A surface made of β-strands poses an awkward chemical problem: a binder has to cover exposed hydrophobic side chains while accommodating the backbone groups and charges around them. The surface here belonged to a HAMP domain-containing histidine kinase from Bacteroidota.

The target sequence was: MIEALSLSVSASMPLSGISLQSFIDHLLYHPLAESLRRSDSQVVNEIPAEFSLRKDEAKIFPVIKELLTVVLMNARKGNITVRAEKFRDIMILEIEDCNNYNGYALDYSLRSLESLARLAGGHISAKGQQQLVSTVSFSFPTA

The starting minibinder, 91 residues long, was: GSSDAIAEAEANGLNTSFVEFMIRQGRLLAEQEDGSDPDRVLEEARNMTEEEVEERLAHPEELTPMEQRMYEAQLYLLQKRRELREEAAAQ

Here is the predicted structure of the unmutated complex.
């Protein structure tokens, strides 16, 4: 999975960094395409192209993949936007669904990822479980 | 303390998840730092100006990891508050 992404991304990208935007696009096109179709959801990737990751690539990328997997598994006709913001040496990845189907089920599913996120140096949180708009956040340190 | 920082972010339409992350990380780090009190550090930071917080963060070797996260939470709020004021003044 990461290996397949490396084949398509490494051929067109510097070895020292992987675009977060490109990584998300690859996940949606390859390993998560069935999940996207099954949930009948749409995802807009608004991550700035200049955001790249090198530090703990082996630890950060699996967390992002599982996070997006859990969001799509719990979505139904989701209207999902993926964003990122950087503040100092900390990045926050946000996955917002403006057609929240079942935020409580999503929240329970996210608990299984908490230890994985912690091992990568990050933290997962969620908001809006009872509202039309739900937001899942993954914050982690960068180099 | 921390509830005040989160309430400020919410009241100003800011990303509360980012502030919550930094505070939760500070509390987690405090478990590894004997005698640390993240709520007291955050309260101290909330009484500082943006310039004072920036100066403290410019010397990270003088801060524990927990202290760094608490000052970063407050710096984020101070910078966003300033940006919102500047946007309002430009309209």

Every structure and effect on binding described here is a computed estimate, presumably reasonable but never measured.

At the start, binder helix 2 laid F18, F21 and M22 across a patch around the target's F87, I90 and I92. Helix 5 added L75 and Y76 against F87, and paired R69, E72 and K80 with the target's D89, R88 and E85, respectively.

The first design, E72D, was predicted to improve binding. The glutamate had lain against target R88 and formed a salt bridge with it, close to the like charge of D89. Aspartate gave up the packing but kept both charge interactions, while binder F21 gained contact with target F140. Perhaps the shorter side chain let the binder settle more comfortably. This became the parent sequence.

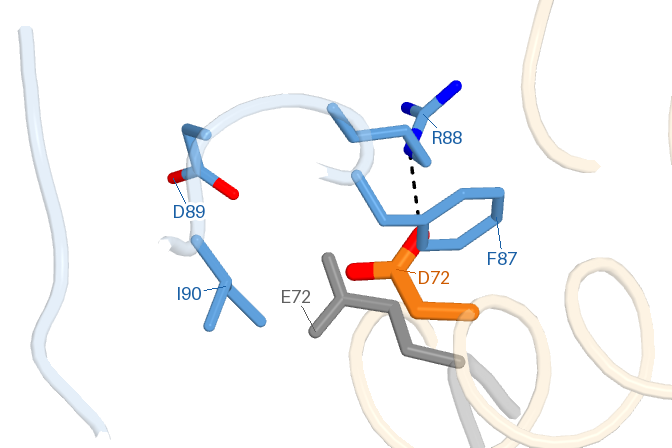
E72D beside target F87, R88, D89 and I90, with the old side chain gray, the new one orange and target residues blue. Throughout, dashed lines are the polar contacts of just the one model drawn; some don't hold up in repeat predictions, and the text doesn't count them.

Combining R24I, D72R and Y76F was predicted to impair binding severely. The original residues had met target H123, R88 and F87, respectively, but the new complex could not be modelled reliably. An arginine facing R88 may have turned attraction into repulsion, although no single substitution could be blamed. The parent sequence stayed.

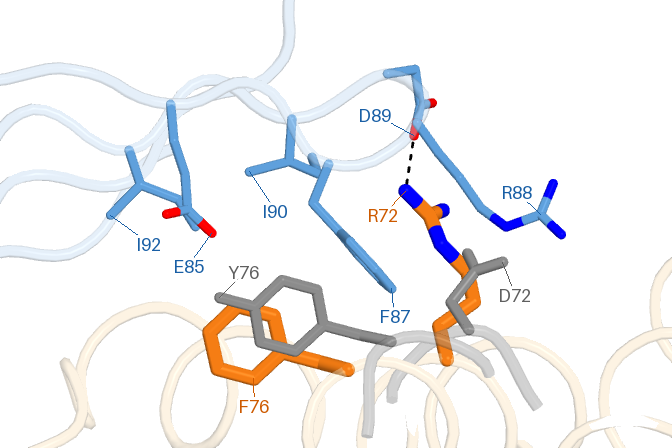
Y76F and D72R, with target residues including F87, R88 and D89.

With Y76F alone, predicted binding was reduced. The ring still rested on target F87, but binder S17 lost its hydrogen bond to target S125, and binder F18 lost some packing. The hydroxyl may therefore have influenced how the whole binder sat, and tyrosine was retained.

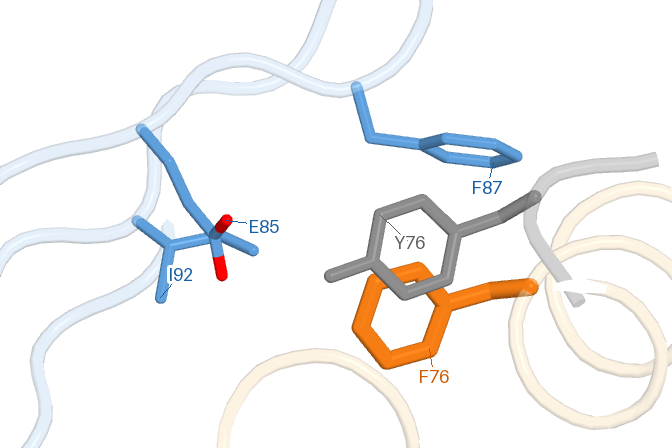
Y76F with target E85, F87 and I92.

N15P, in the loop before helix 2, was computed to be unfavorable and was dropped. Asparagine had touched target I92 and hydrogen-bonded to E94; proline touched both but had no hydrogen to donate. Binder S17 also switched its hydrogen bond from target S125 to S139. In this setting, the new contacts apparently did not repay the losses.

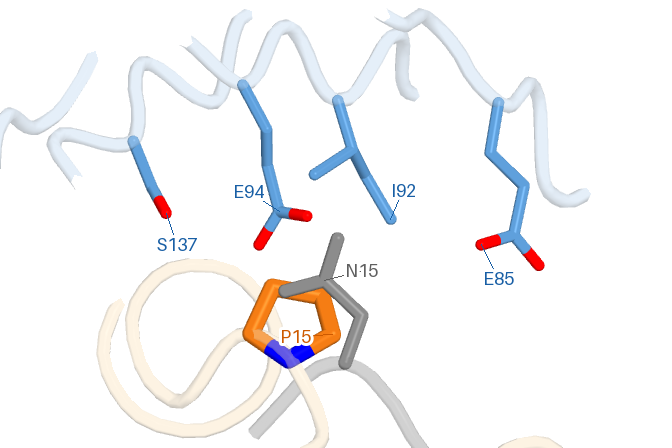
N15P with target E85, I92, E94 and S137.

F21T, in helix 2, was predicted to impair binding. The phenylalanine had spanned target I90, G122, S139, F140 and P141, whereas the small threonine met only I92 in a shifted binder. Hydrogen bonds from binder N15 to target E94 and from S17 to target S125 disappeared. Lost coverage was a plausible cost, and the parent sequence stood.

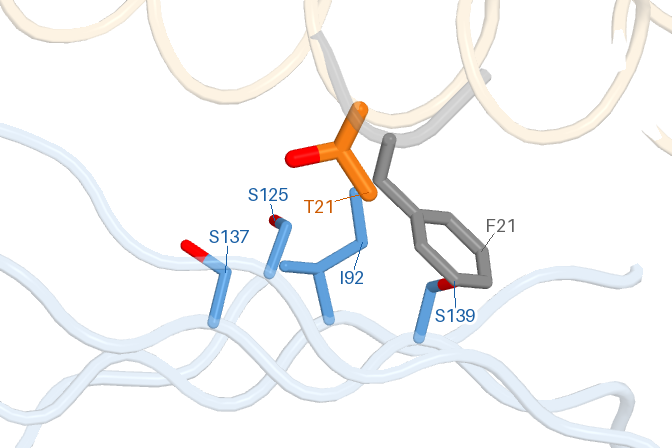
F21T, with the old binder overlaid on the new pose, near target I92, S125, S137 and S139.

Predicted binding was greatly reduced by N15Q, F21I and L75V together, so none was kept. These altered the binder's partners for target E94, the surface around I90, and F87 all at once. No trustworthy arrangement emerged to show which mattered.

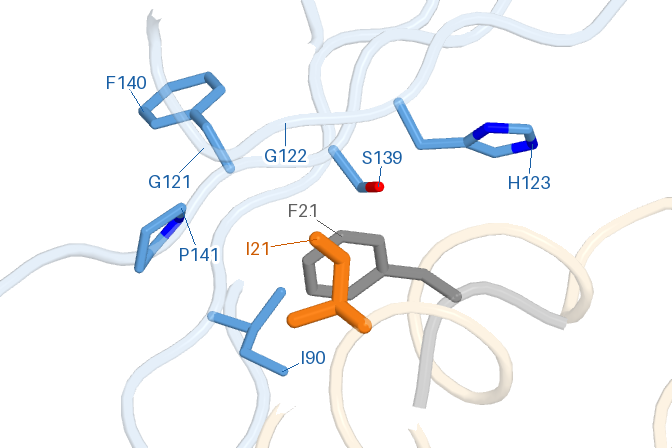
F21I amid target residues including I90, H123, S139 and F140.

S17D, in helix 2, was computed to be strongly unfavorable. Serine had hydrogen-bonded to target S125; with aspartate, the binder's placement was uncertain. A carboxylate is costly to strip of water and cannot donate a hydrogen bond, which may explain the result. Serine stayed.

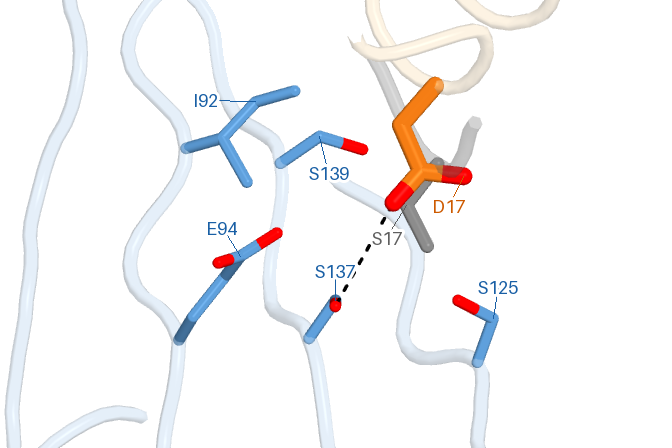
S17D with target I92, E94, S125, S137 and S139.

Q68K, in helix 5, was predicted to improve binding. Glutamine had no consistent partner, while lysine formed a salt bridge with target D89, despite the nearby positive R88. Binder R24 gained a hydrogen bond to target H123, though the S17 bond to target S125 and the K80 bridge to target E85 were lost. The new charge pair presumably tipped the balance, and Q68K joined E72D in the parent sequence.

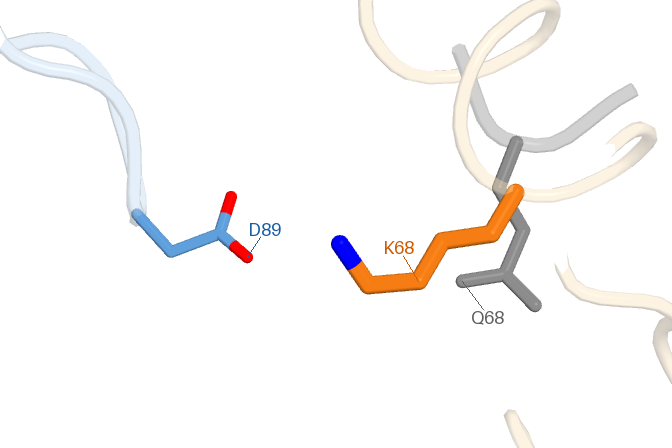
Q68K and target D89.

On this background, N15P was predicted to impair binding greatly and was not adopted. It traded the hydrogen bond to target E94 for contact with I92. Backbone hydrogen bonds formed to target K127 and S125, but binder F18 and M22 lost packing along target E85 to F87, suggesting that one side of the interface gained at the other's expense.

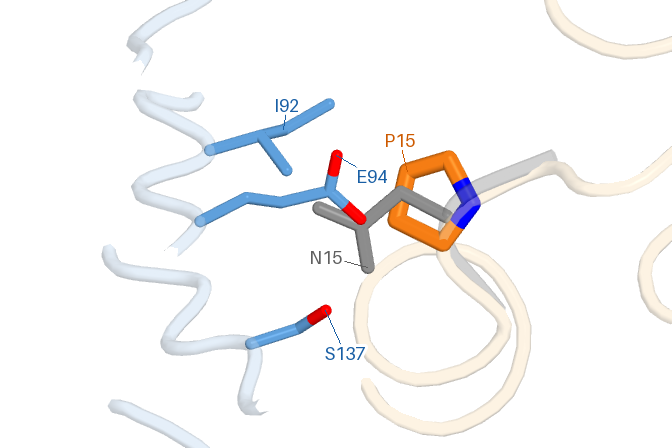
N15P, with the old binder overlaid on the new pose, near target I92, E94 and S137.

E20K, in helix 2, sharply reduced predicted binding and was set aside. Neither side chain held a lasting contact with the target, yet the binder moved and its F21 left target G122. The contacts did not explain so large an effect.

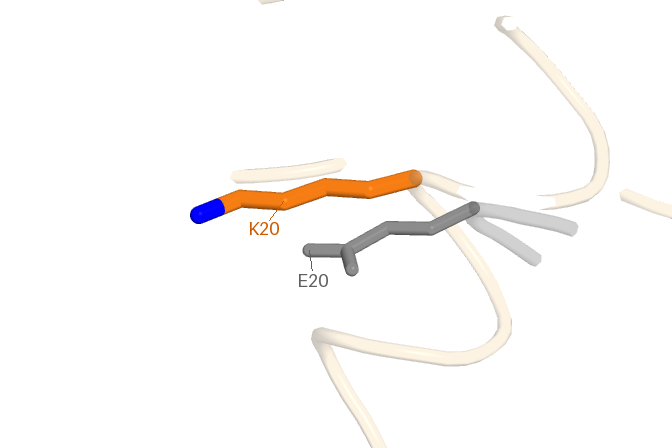
E20K, with no target residue near enough to be drawn.

Together, N15P, E20K and F21T were predicted to improve binding greatly. P15 exchanged the bond to target E94 for packing on I92, and the previously unengaged position 20 now lay against target H123. T21 covered less than phenylalanine but kept target I90, S139 and F140, adding a hydrogen bond to the S139 backbone. Binder G13 bonded to target K127, and binder S17 settled against target H123 and I124.

Each substitution had been unfavorable alone, although F21T had been tried only before Q68K. One reading is that the smaller residue at 21 let helix 2 approach the strands in a way that proline and lysine could support. All three entered the parent sequence.

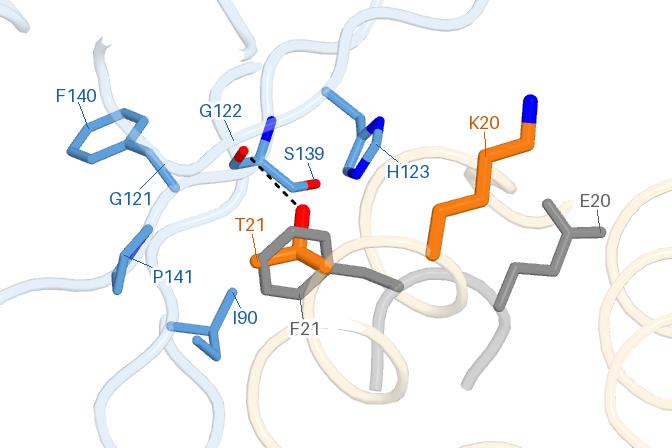
F21T and E20K, with target residues including I90, H123, S139 and F140.

Y76F was now computed to be strongly unfavorable. Tyrosine had touched target F87 and I92; phenylalanine kept only F87, and the binder sat differently. The hydroxyl again seemed to matter for placement, though it had no identified hydrogen-bond partner. Y76 remained.

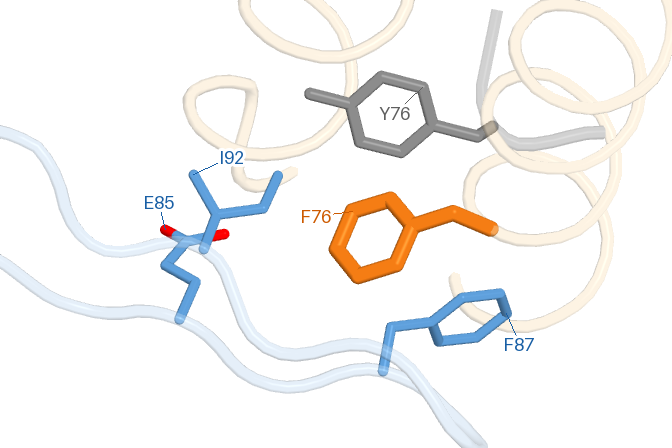
Y76F beside target E85, F87 and I92.

A design carrying L57E, D72Q and L75F had reduced predicted binding and was discarded. Position 57, in helix 4, went from grazing target R88 to forming a salt bridge with it, while Q72 kept its packing there but lost its bridge. F75 reached target R88 as well as F87, and binder S17 lost a hydrogen bond to target S125. Relocating the acid may have been a poor exchange, but the effects could not be separated.

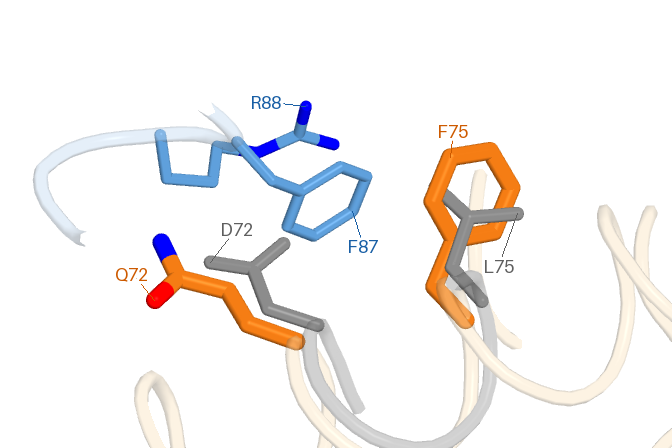
D72Q and L75F with target F87 and R88.

The combination of R24D, Q25E and D72E was predicted to impair binding. Position 24 swapped a hydrogen bond to the target R118 backbone for a salt bridge with R118 and a hydrogen bond to H123. E25 still touched target P141, and E72 kept its hold on R88 but approached the negative D89. That repulsion, or the cost of desolvating new acids, may have outweighed the gains. The parent sequence was retained.

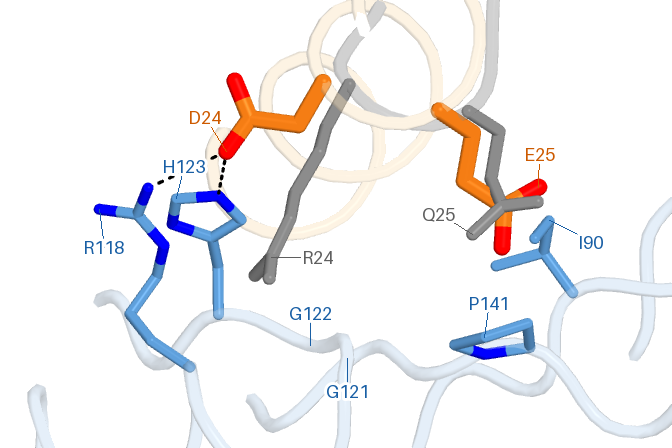
R24D and Q25E, with target residues including R118, H123 and P141.

By itself, R24D was computed to be highly unfavorable and was not kept. Aspartate merely touched target H123, without arginine's bond to the R118 backbone. The binder shifted, and its G13, P15 and S17 lost contacts with target K127, I92 and H123, respectively. Arginine's reach may have helped hold helix 2 in place.

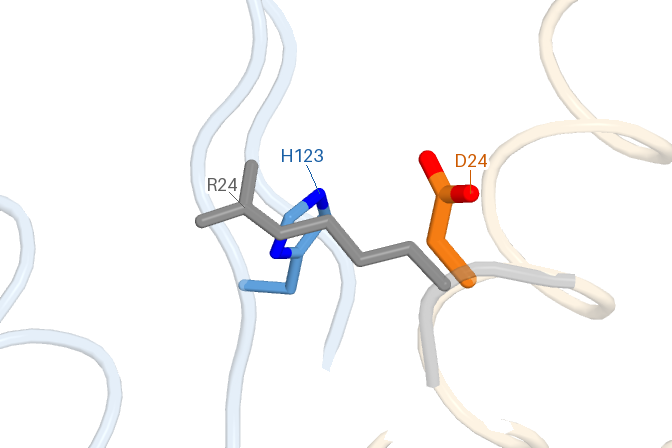
R24D, with the old binder overlaid on the new pose, beside target H123.

With T16L, near the start of helix 2, predicted binding fell steeply. Threonine's backbone had hydrogen-bonded to target S125, whereas leucine found no stable partner, and the displaced binder lost the same G13, P15 and S17 contacts. Since leucine has the same backbone groups, the effect was probably indirect, perhaps through the shape of the helix start. Threonine was kept.

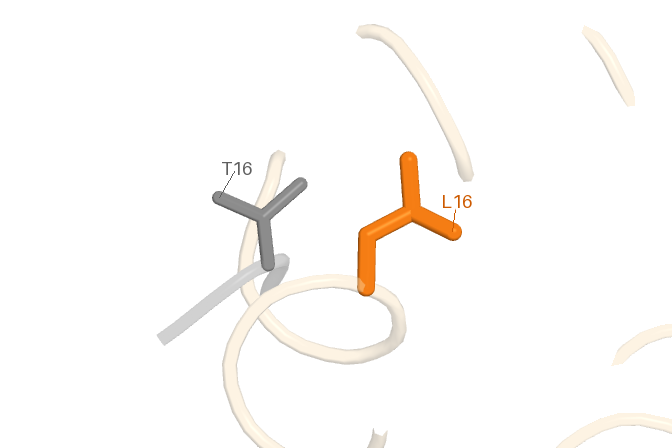
T16L, with the old binder overlaid on the new pose and no target residue near enough to be drawn.

The best design overall carried N15P, E20K, F21T, Q68K and E72D, with a confidently modelled interface and much better predicted binding than the start.

Its sequence was: GSSDAIAEAEANGLPTSFVKTMIRQGRLLAEQEDGSDPDRVLEEARNMTEEEVEERLAHPEELTPMEKRMYDAQLYLLQKRRELREEAAAQ

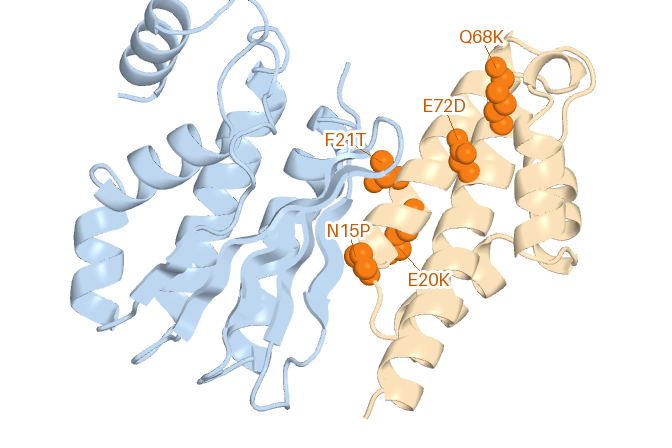
The whole final complex, with the target pale blue, the binder pale orange and side chains that differ from the start as orange spheres.

For this target, the predictions favored hydrophobic cover for F87, I90 and I92, supplied by binder F18, M22, L75 and Y76, with tyrosine preferred to phenylalanine at 76. Beside that core, they favored hydrogen bonds along the strands: binder T16 and a small, neutral S17 at target S125, and a long R24 reaching the R118 backbone. Proline at 15, lysine at 20 and threonine at 21 were favored as a set, though not singly.

At the charged rim, the preferred arrangement was a short acid at binder position 72 for target R88, with binder R69 and K80 meeting target D89 and E85. Binder K68 helped when introduced, although its salt bridge did not persist in the best design. The predictions argued against aspartate at 17 or 24, leucine at 16, and combinations that removed the acid at 72.